# Designing a minibinder for a Pseudomonas DUF6392 family protein

The target is a DUF6392 family protein from an unclassified Pseudomonas.

Target sequence: MNITQVQGLLSSLGKQSDAIHVEGVHTQGPLLEMFEGDDVLSITPAPGIAMSFRSVGKVFDTLVFRLLKTYPEQVVYTGALPKPFKVAMSKAEVHELLGQPLEATGPIKMPDPLGQTGGWEAFALGHEKYPGVKVVVQYNASLDVFGLVFSLMDKHS

Starting binder sequence: SIEKIIELIEKIIELTEKDEDPEKAENKLQSALKEMDNPLLADAIFDLMQILKEIRELIKDEPDPEKRAEQNKKDIETLKELIEVIEENN

The predicted pose of the binder on its target:
């Protein structure tokens, strides 16, 4: 995806699924029929990207980019990223660009194939352009960014 | 909330042991993770569950039932280890 398409997805966080329109992006895929309870719907608009929706109202609340492989066959995203992010960032570069995190978790050894992680950090993604959105930056054991998770901070708004 | 997450993982284990489709239980787990008090751990659990789904998709057309059963056994071991990680980090 190009940067305009990526910005269109980010700006769509908080919208209901049927209200999301990003030119040249597949955002209207088949959604699972919801049962009683808290089912989540997911769409893959491009390789290495996932959109997740809340079952109540089918609100788009999570956008995930997978940037580095955690296992050999994994599909990763190689297109444009929203500023200030770029492919092949280290934790030190993230801190240089974004400052101090809102929350941080140190390394956790997860079961294979995810395995040893380098931890995760949450940052506020500027209120002017993307109000109520945070980004979680996920680090591998080498402290390189392997994933970005953009989500709504407030589940009541 | 933690109790619900572990219960859902145990349900996924049960379904995998029976060679049944765990997708509905996985969707409920994904919803429950959004309510977790530890959102960074929740994201790690989400990533692992997505990896298991991706691997299941890669092997869905595998005709050899022994290879499918071996993958199911690996998935069960992974999910049991995940429960231990959740208990240790909470």
């Amino acid at each position: 995806m190009n940067i305009t398409q990526v910005q269109g997805l980010l700006s769509s966080l908080g919208k209901q699924s049927d209200a999301i329109h990003v030119e040249g992006v597949h955002t209207q895929g088949p959604l699972l029929e919801m049962f009683e309870g808290d089912d989540v719907l997911s769409i893959t608009p491009a390789p290495g990207i996932a959109m997740s929706f809340r079952s109540v109202g089918k609100v788009f609340d999570t956008l995930v980019f997978r940037l580095l492989k955690t296992y050999p066959e994994q599909v990763v995203y190689t297109g444009a990223l929203p500023k200030p992010f770029k492919v092949a960032m280290s934790k030190a570069e993230v801190h240089e660009l974004l400052g101090q995190p809102l929350e941080a978790t140190g390394p956790i050894k997860m079961p294979d194939p995810l395995g040893q992680t380098g931890g995760w950090e949450a940052f506020a993604l500027g209120h002017e352009k993307y109000p109520g959105v945070k980004v979680v930056v996920q680090y591998n054991a080498s402290l390189d960014v392997f994933g970005l998770v953009f989500s709504l901070m407030d589940k009541h708004s | 909330s933690i109790e619900k997450i572990i219960e859902l993982i145990e349900k996924i284990i049960e379904l995998t042991e029976k060679d049944e489709d765990p997708e509905k239980a996985e969707n409920k787990l994904q919803s429950a993770l959004k309510e977790m008090d530890n959102p960074l751990l929740a994201d790690a659990i989400f990533d692992l569950m997505q990896i298991l789904k991706e691997i299941r998709e890669l092997i869905k057309d595998e005709p050899d039932p022994e290879k499918r059963a071996e993958q199911n056994k690996k998935d069960i071991e992974t999910l049991k280890e995940l429960i231990e990680v959740i208990e240790e980090n909470n």

All structures and binding outcomes here are computational predictions, and none comes from an assay.

## 1. What does L82V do to the starting design?

Binder L82, in helix 4, only grazes target M110 and P111.

Result: The substitution is predicted to diminish binding, so the starting design remains the current lead. Valine packs on P111, but distant binder Q30 loses its hydrogen bond to target S52. The local contacts do not explain the decline.

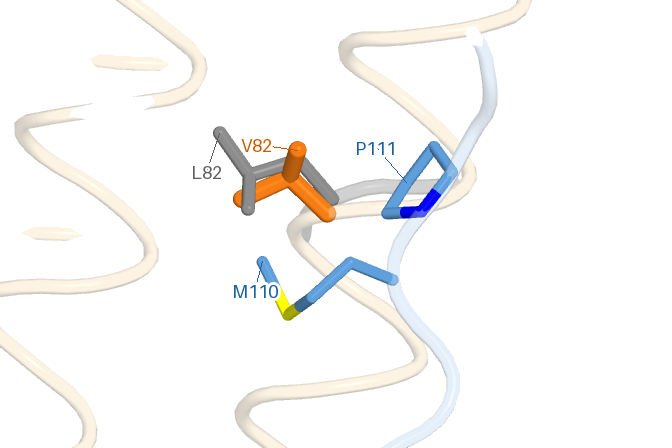
L82V near target M110 and P111, with the old side chain gray, the new one orange and target residues blue. Each close-up shows one of several predicted models, with close polar atoms joined by dashes; the text counts only contacts that most of the models share.

## 2. How do Q30F, L40M, D43W and D47K fare together?

In helix 2, binder Q30 contacts target V40 and S52. In helix 3, L40 packs on target E103, A104, T105, W120 and V136, D43 brushes V136 and Q138, and D47 pairs with R66 and Q138.

Result: Predicted affinity falls sharply. The binder shifts, with F30 on target F35, W43 on Q138 and M40 retaining only W120. K47 puts a positive charge beside target R66, so repulsion and thinner packing may both contribute.

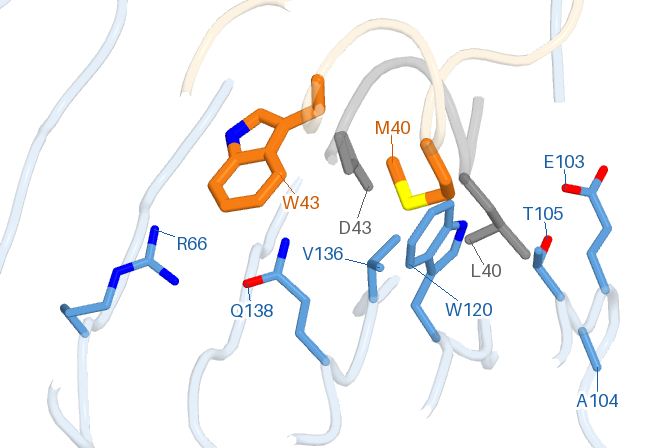
L40M and D43W among target residues including R66, W120, V136 and Q138.

## 3. What follows from E23R, S31T, P39L and I45Q?

Binder E23 has no stable contact. S31 lies at the edge of target D39 and V40, P39 near E103 and K134, and I45 near M110.

Result: The calculation disfavors this mutant. R23 reaches target F35 and T31 packs on D39, while L39 and Q45 remain peripheral. Binder Q30 loses its hold on target V40 and S52, which may outweigh the gains.

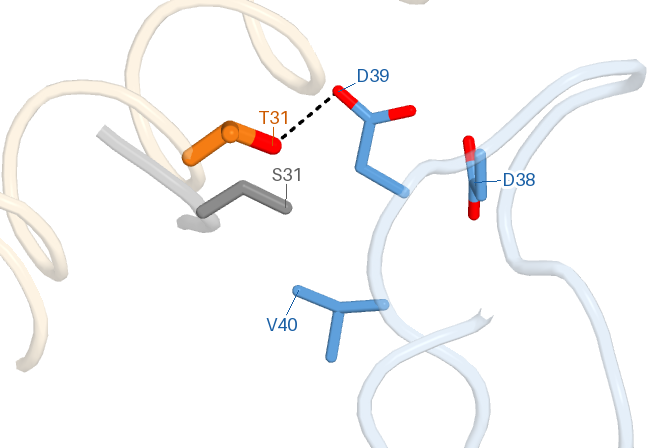
S31T beside target D38, D39 and V40.

## 4. What happens with E23D, N27A and K34R?

All lie in binder helix 2. E23 has no steady partner, N27 rests on target D39, and K34 contacts V40, D61 and T62.

Result: The predicted effect is positive, and this mutant becomes the current lead. The binder repositions: D23 packs on target E36, A27 on F35 and D38, and R34 forms salt bridges with D38 and D39. Arginine's broad, positively charged tip plausibly suits this acidic loop, though the substitutions share the credit.

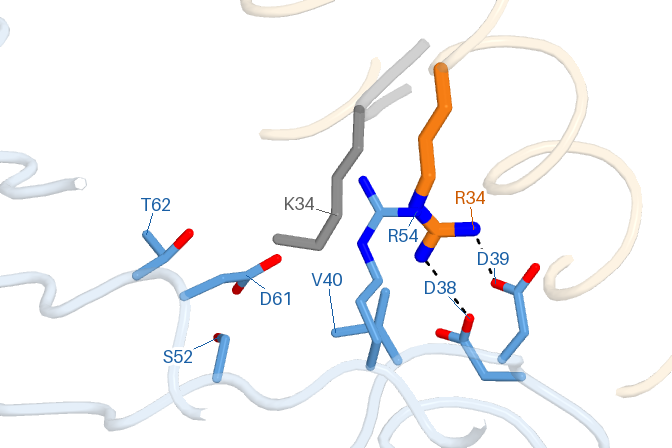
K34R with target residues including D38, D39, V40 and D61.

## 5. What about A27N, R34K, P39S and M49I?

Binder A27 and R34 engage the target loop from F35 to D39. P39 skims target W120, and M49 skims F35.

Result: By the model, this mutant is less likely to bind than the current lead. The binder moves, K34 returns to target D61 and T62, and S39 and I49 make no lasting contact. Binder D23 and E26 also leave the loop, suggesting that the grip there matters.

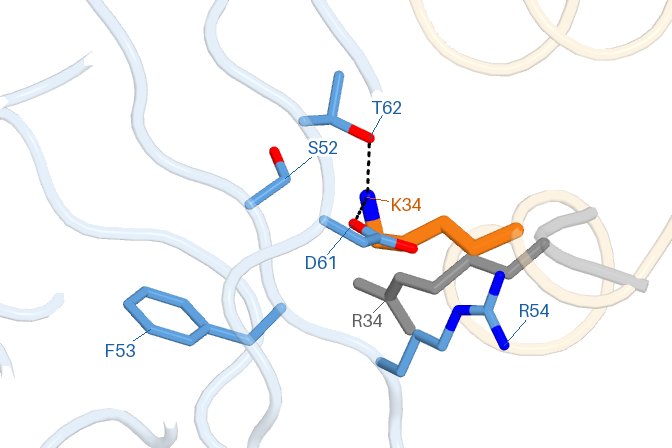
R34K near target S52, R54, D61 and T62, with the old binder laid onto the new pose.

## 6. How does the binder respond to D47M, E54S, L58I and L82F?

Binder D47 lightly touches target L114 and Q138, E54 bonds with R66 and Y71, L58 packs on E73, and L82 grazes M110 and P111.

Result: The mutant is strongly disfavored by the calculation. M47 packs on target R66 and F82 on P111, but S54 and I58 lose contact. Removing both acids near R66 while loosening this end of helix 3 is a possible cause.

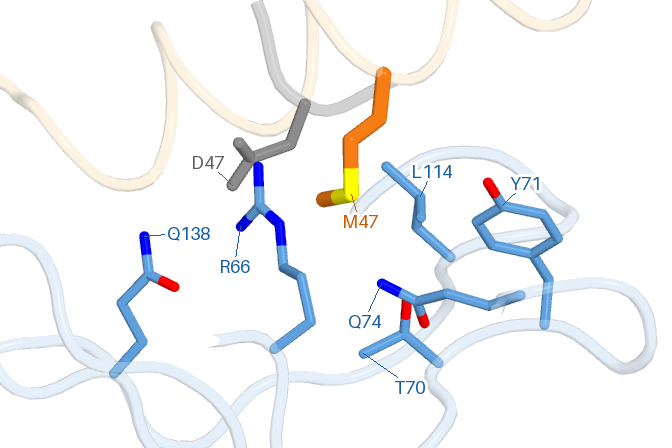
D47M near target R66, Y71, L114 and Q138.

## 7. What do L40A, A44G, L48I and I55V do?

Along binder helix 3, L40 packs on target T105 and I108, A44 on M110, L48 on M110, P111 and L114, and I55 on Y71.

Result: Predicted affinity drops steeply. I48 and V55 keep their partners and A40 touches target T105 and W120, but G44 makes only glancing contact. Smaller side chains probably fill this surface less well, and glycine can destabilize a helix.

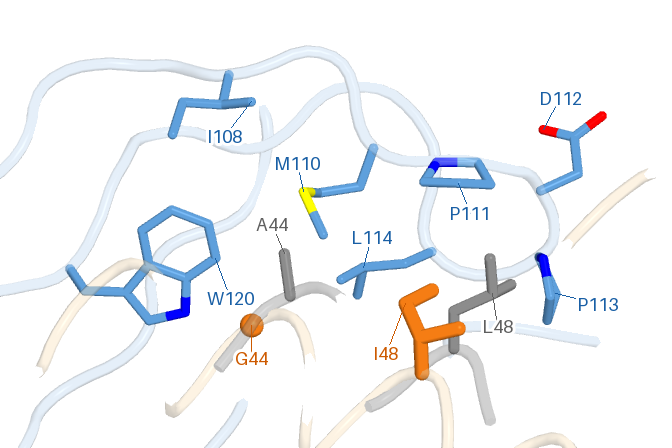
L48I and A44G facing target residues including M110, P111, L114 and W120.

## 8. What is the effect of L40K, L41F and L48M?

Binder L40 meets target T105 and I108, L41 brushes I108, and L48 covers M110, P111 and L114.

Result: Predicted binding is about the same, and the current lead stays. K40 keeps target T105, F41 packs on I108, and M48 keeps P111. The larger ring may offset packing lost elsewhere. Binder E54 also loses its salt bridge to target R66, so that pair appears dispensable here.

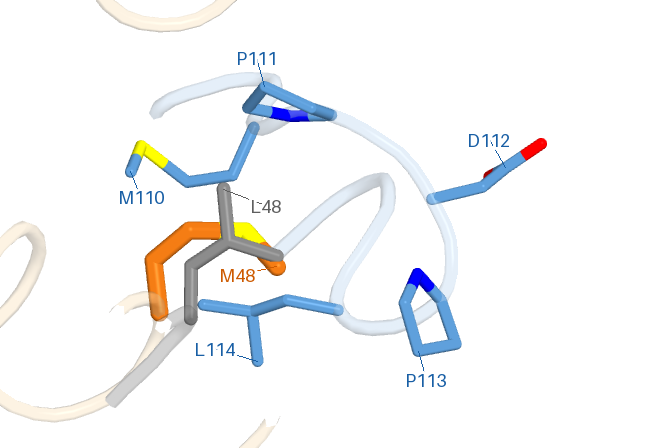
L48M against the target loop from M110 to L114.

## 9. What does A44M change?

Binder A44, in helix 3, packs only on target M110.

Result: This substitution is predicted to boost binding and joins the current lead. Methionine reaches target T105, I108, M110, G119 and W120, while binder L40 trades I108 for E103 and A104. The long, flexible, nonpolar side chain seems to fill a hollow that alanine leaves open. As the only substitution, it earns the credit.

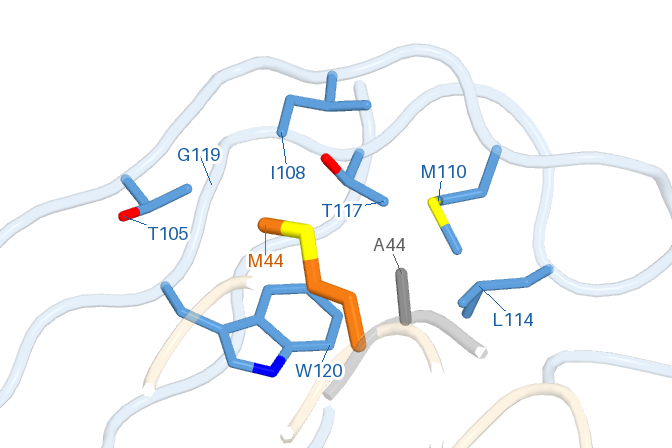
A44M among target T105, I108, M110, G119 and W120.

## 10. How do K24R, Q30H, D43S and N89H compare with the current lead?

Binder K24 grazes target E36, Q30 packs on F35, D43 skims W120 and V136, and N89 rests on I108.

Result: Predicted affinity rises, and all four substitutions enter the current lead. R24 forms a salt bridge with target E36, H30 hydrogen-bonds to D38 and packs on V40, S43 hydrogen-bonds to W120, and H89 keeps I108. Better polar pairing is a likely reason, though no substitution is isolated.

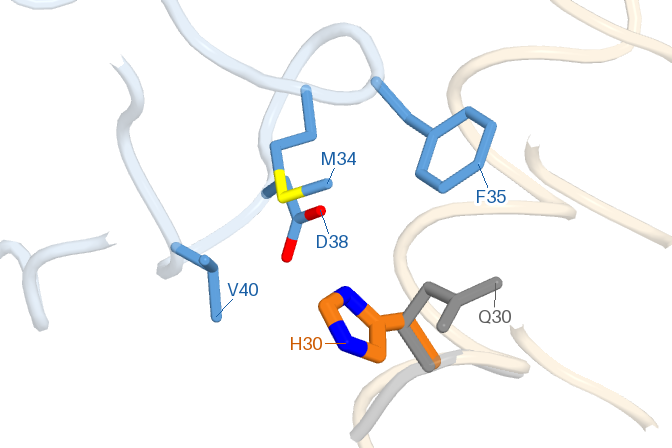
Q30H beside target M34, F35, D38 and V40.

## 11. What comes of E26L, L48F and I55V?

Binder E26 lies on target F35, L48 on M110, P111 and L114, and I55 on Y71.

Result: The predicted effect is strongly negative. The new residues keep the same partners, but binder M44 loses target T105 and G119, and S43 loses its bond to W120. The rigid F48 ring may push helix 3 out of place, although the other substitutions could contribute.

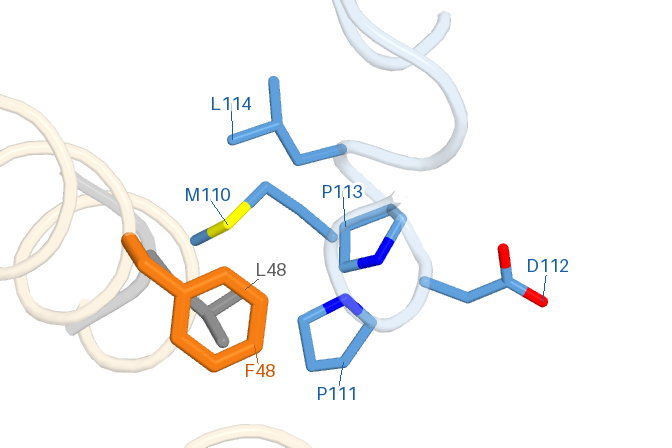
L48F against target M110, P111 and L114.

## 12. What does E26M do alone?

Binder E26, in helix 2, packs on target F35.

Result: Predicted affinity hardly moves, so E26 stays. Methionine packs on the same ring, suggesting that this contact does not depend on charge.

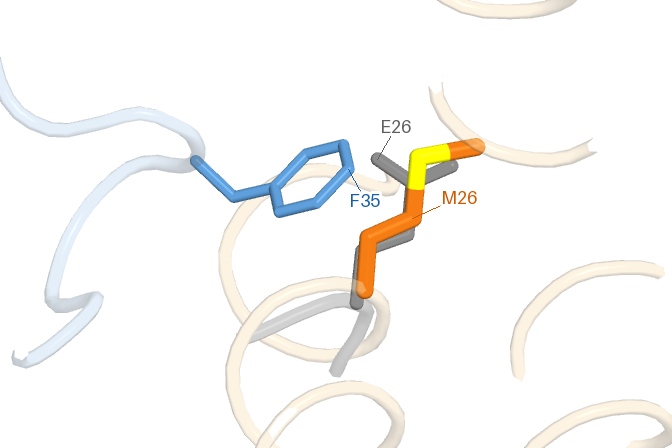
E26M next to target F35.

## 13. What happens with D23G, E26D and D47N?

Binder D23 packs on target F35 and E36 and hydrogen-bonds to the E36 backbone. E26 touches F35, and D47 hydrogen-bonds to Q138.

Result: The calculation finds little difference, and the current lead is kept. G23 only brushes target E36, D26 keeps F35, and N47 packs on W120. Binder R24 loses its salt bridge to E36, perhaps offset by the removal of an acid beside that glutamate.

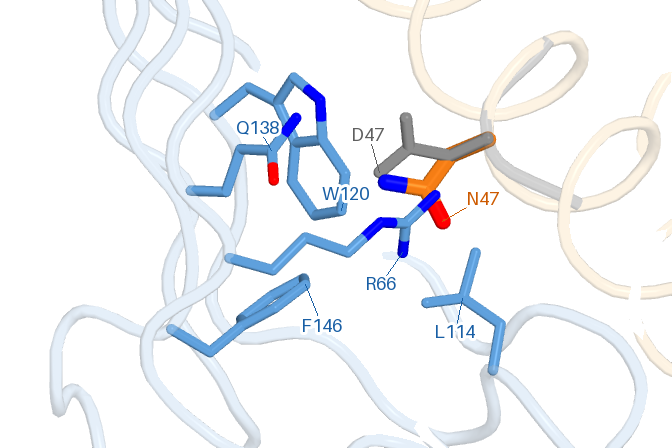
D47N near target R66, W120 and Q138.

## 14. How does M49K fare?

Binder M49, in helix 3, packs on target F35.

Result: The substitution is predicted to diminish binding greatly. Lysine finds no steady partner, and binder L40 and S43 lose their respective contacts with target T105 and W120. A charged group is probably ill suited to this spot beside an aromatic ring, and the disturbance appears to spread.

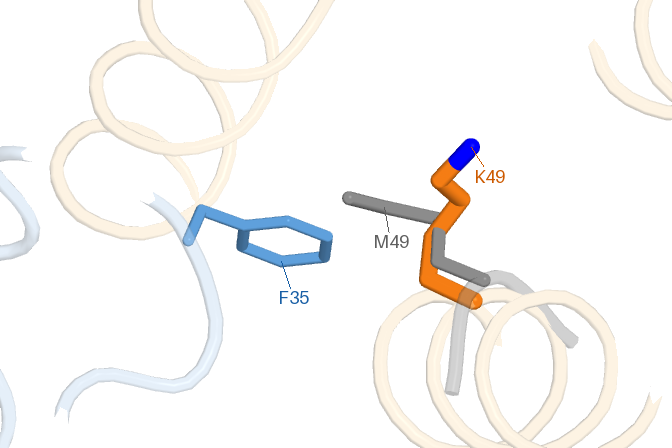
M49K near target F35.

## 15. What do R24Y, E26D and D47E bring?

Binder R24 forms a salt bridge with target E36, E26 packs on F35, and D47 bonds to Q138.

Result: This mutant is much less likely to bind, by the model. E47 gains a salt bridge to target R66 and packs on L114 and F146. However, Y24 only skims E36, D26 loses contact, and binder D23 releases F35 and the E36 backbone. The broad retreat from this loop may be the cost.

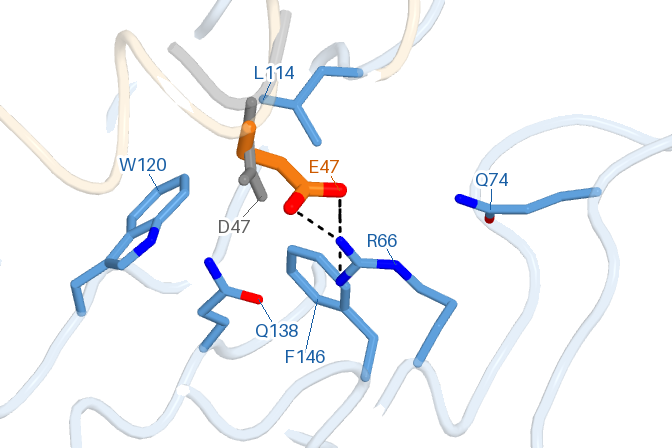
D47E among target residues including R66, L114, Q138 and F146.

## 16. What follows from R24L, L41Q and I45E?

Binder R24 pairs with target E36. L41 lies lightly against T105 and I108, and I45 against M110.

Result: Predicted affinity falls a long way. L24 only grazes target E36, and Q41 and E45 make no stable contact. Binder R34 loses target D39, and L40 loses A104 and T105. Polar replacements at the hydrophobic patch's rim may compound the loss of charge pairing.

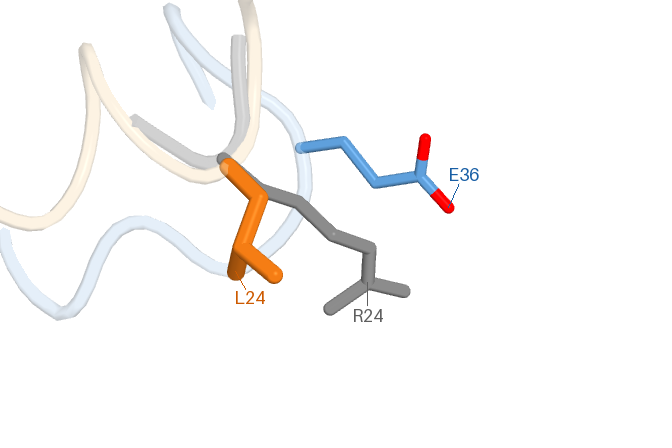
R24L beside target E36.

## 17. What is the effect of M49L?

Binder M49 rests on the ring of target F35.

Result: Predicted binding is essentially unchanged, and M49 stays. Leucine makes only slight contact with F35. Set beside M49K, this suggests that nonpolar character matters more here than close packing on the ring.

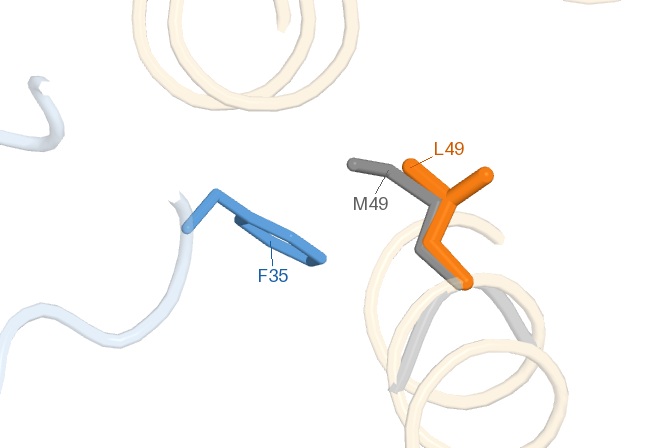
M49L near target F35.

## 18. How do E26V, L40T, D47E and L82V fare together?

Binder E26 touches target F35, and L40 packs on E103, A104, T105, W120 and V136. D47 bonds to Q138, while L82 grazes M110 and P111.

Result: The calculation heavily disfavors this mutant. T40 hydrogen-bonds to target T105 but otherwise keeps only W120, and V26 loses contact. E47 pairs with target R66 and V82 packs on P111, apparently without making up for the lost packing.

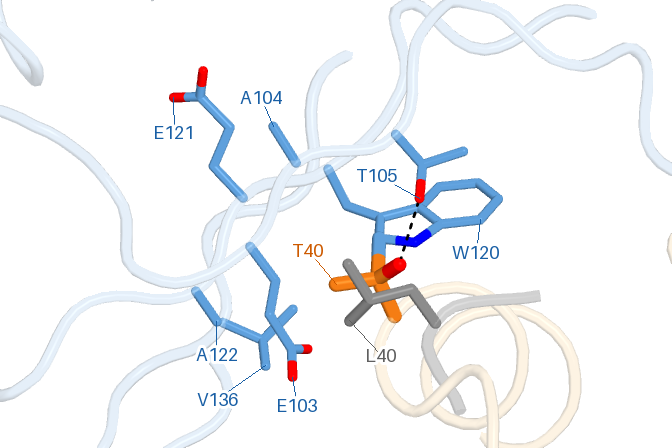
L40T among target residues including E103, T105, W120 and V136.

## Which design comes out best?

Mutant 10 is the best overall, with a confidently modelled interface and far better predicted binding than the start. It carries E23D, K24R, N27A, Q30H, K34R, D43S, A44M and N89H.

Final binder sequence: SIEKIIELIEKIIELTEKDEDPDRAEAKLHSALREMDNPLLASMIFDLMQILKEIRELIKDEPDPEKRAEQNKKDIETLKELIEVIEEHN

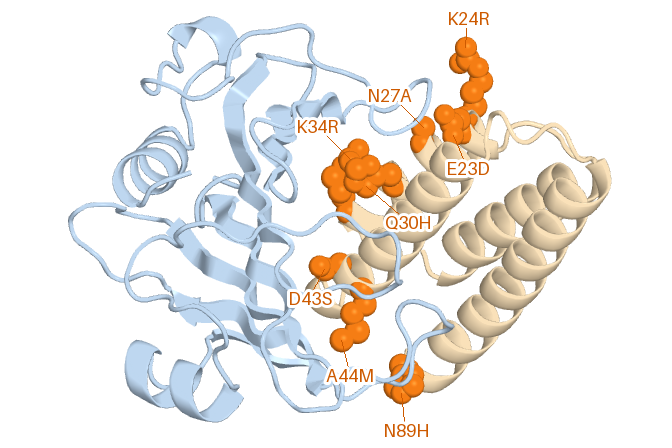
The final complex, with the target pale blue, the binder pale orange and side chains that differ from the start as orange spheres.

## What does this target want from a binder?

The predictions favor nonpolar packing from binder helix 3 onto the target surface around T105, I108, M110, L114 and W120. Methionine at binder position 44 is the clearest individual gain. Around it, the model favors long side chains at 40 and 48, both leucine in the best design, with I51 and I55 on target Y71. Position 49, near target F35, accepts methionine or leucine.

On helix 2, the predictions favor positive charges and hydrogen-bond donors facing the target's acidic loop: binder R24 at E36, H30 at D38 and R34 at D39, with a small A27 between them. These arrive in groups, so their individual worth is uncertain. The same holds for binder S43 at target W120. Position 26 tolerates glutamate or methionine, and 47 aspartate or asparagine.

The calculations argue against lysine at binder position 49 and valine at 82. With less certainty, they disfavor small residues at 40, glycine at 44, an aromatic ring at 48, polar residues at 41 and 45, and a positive charge facing target R66. A new salt bridge to R66 does not rescue predicted binding in mutants that lose contacts elsewhere.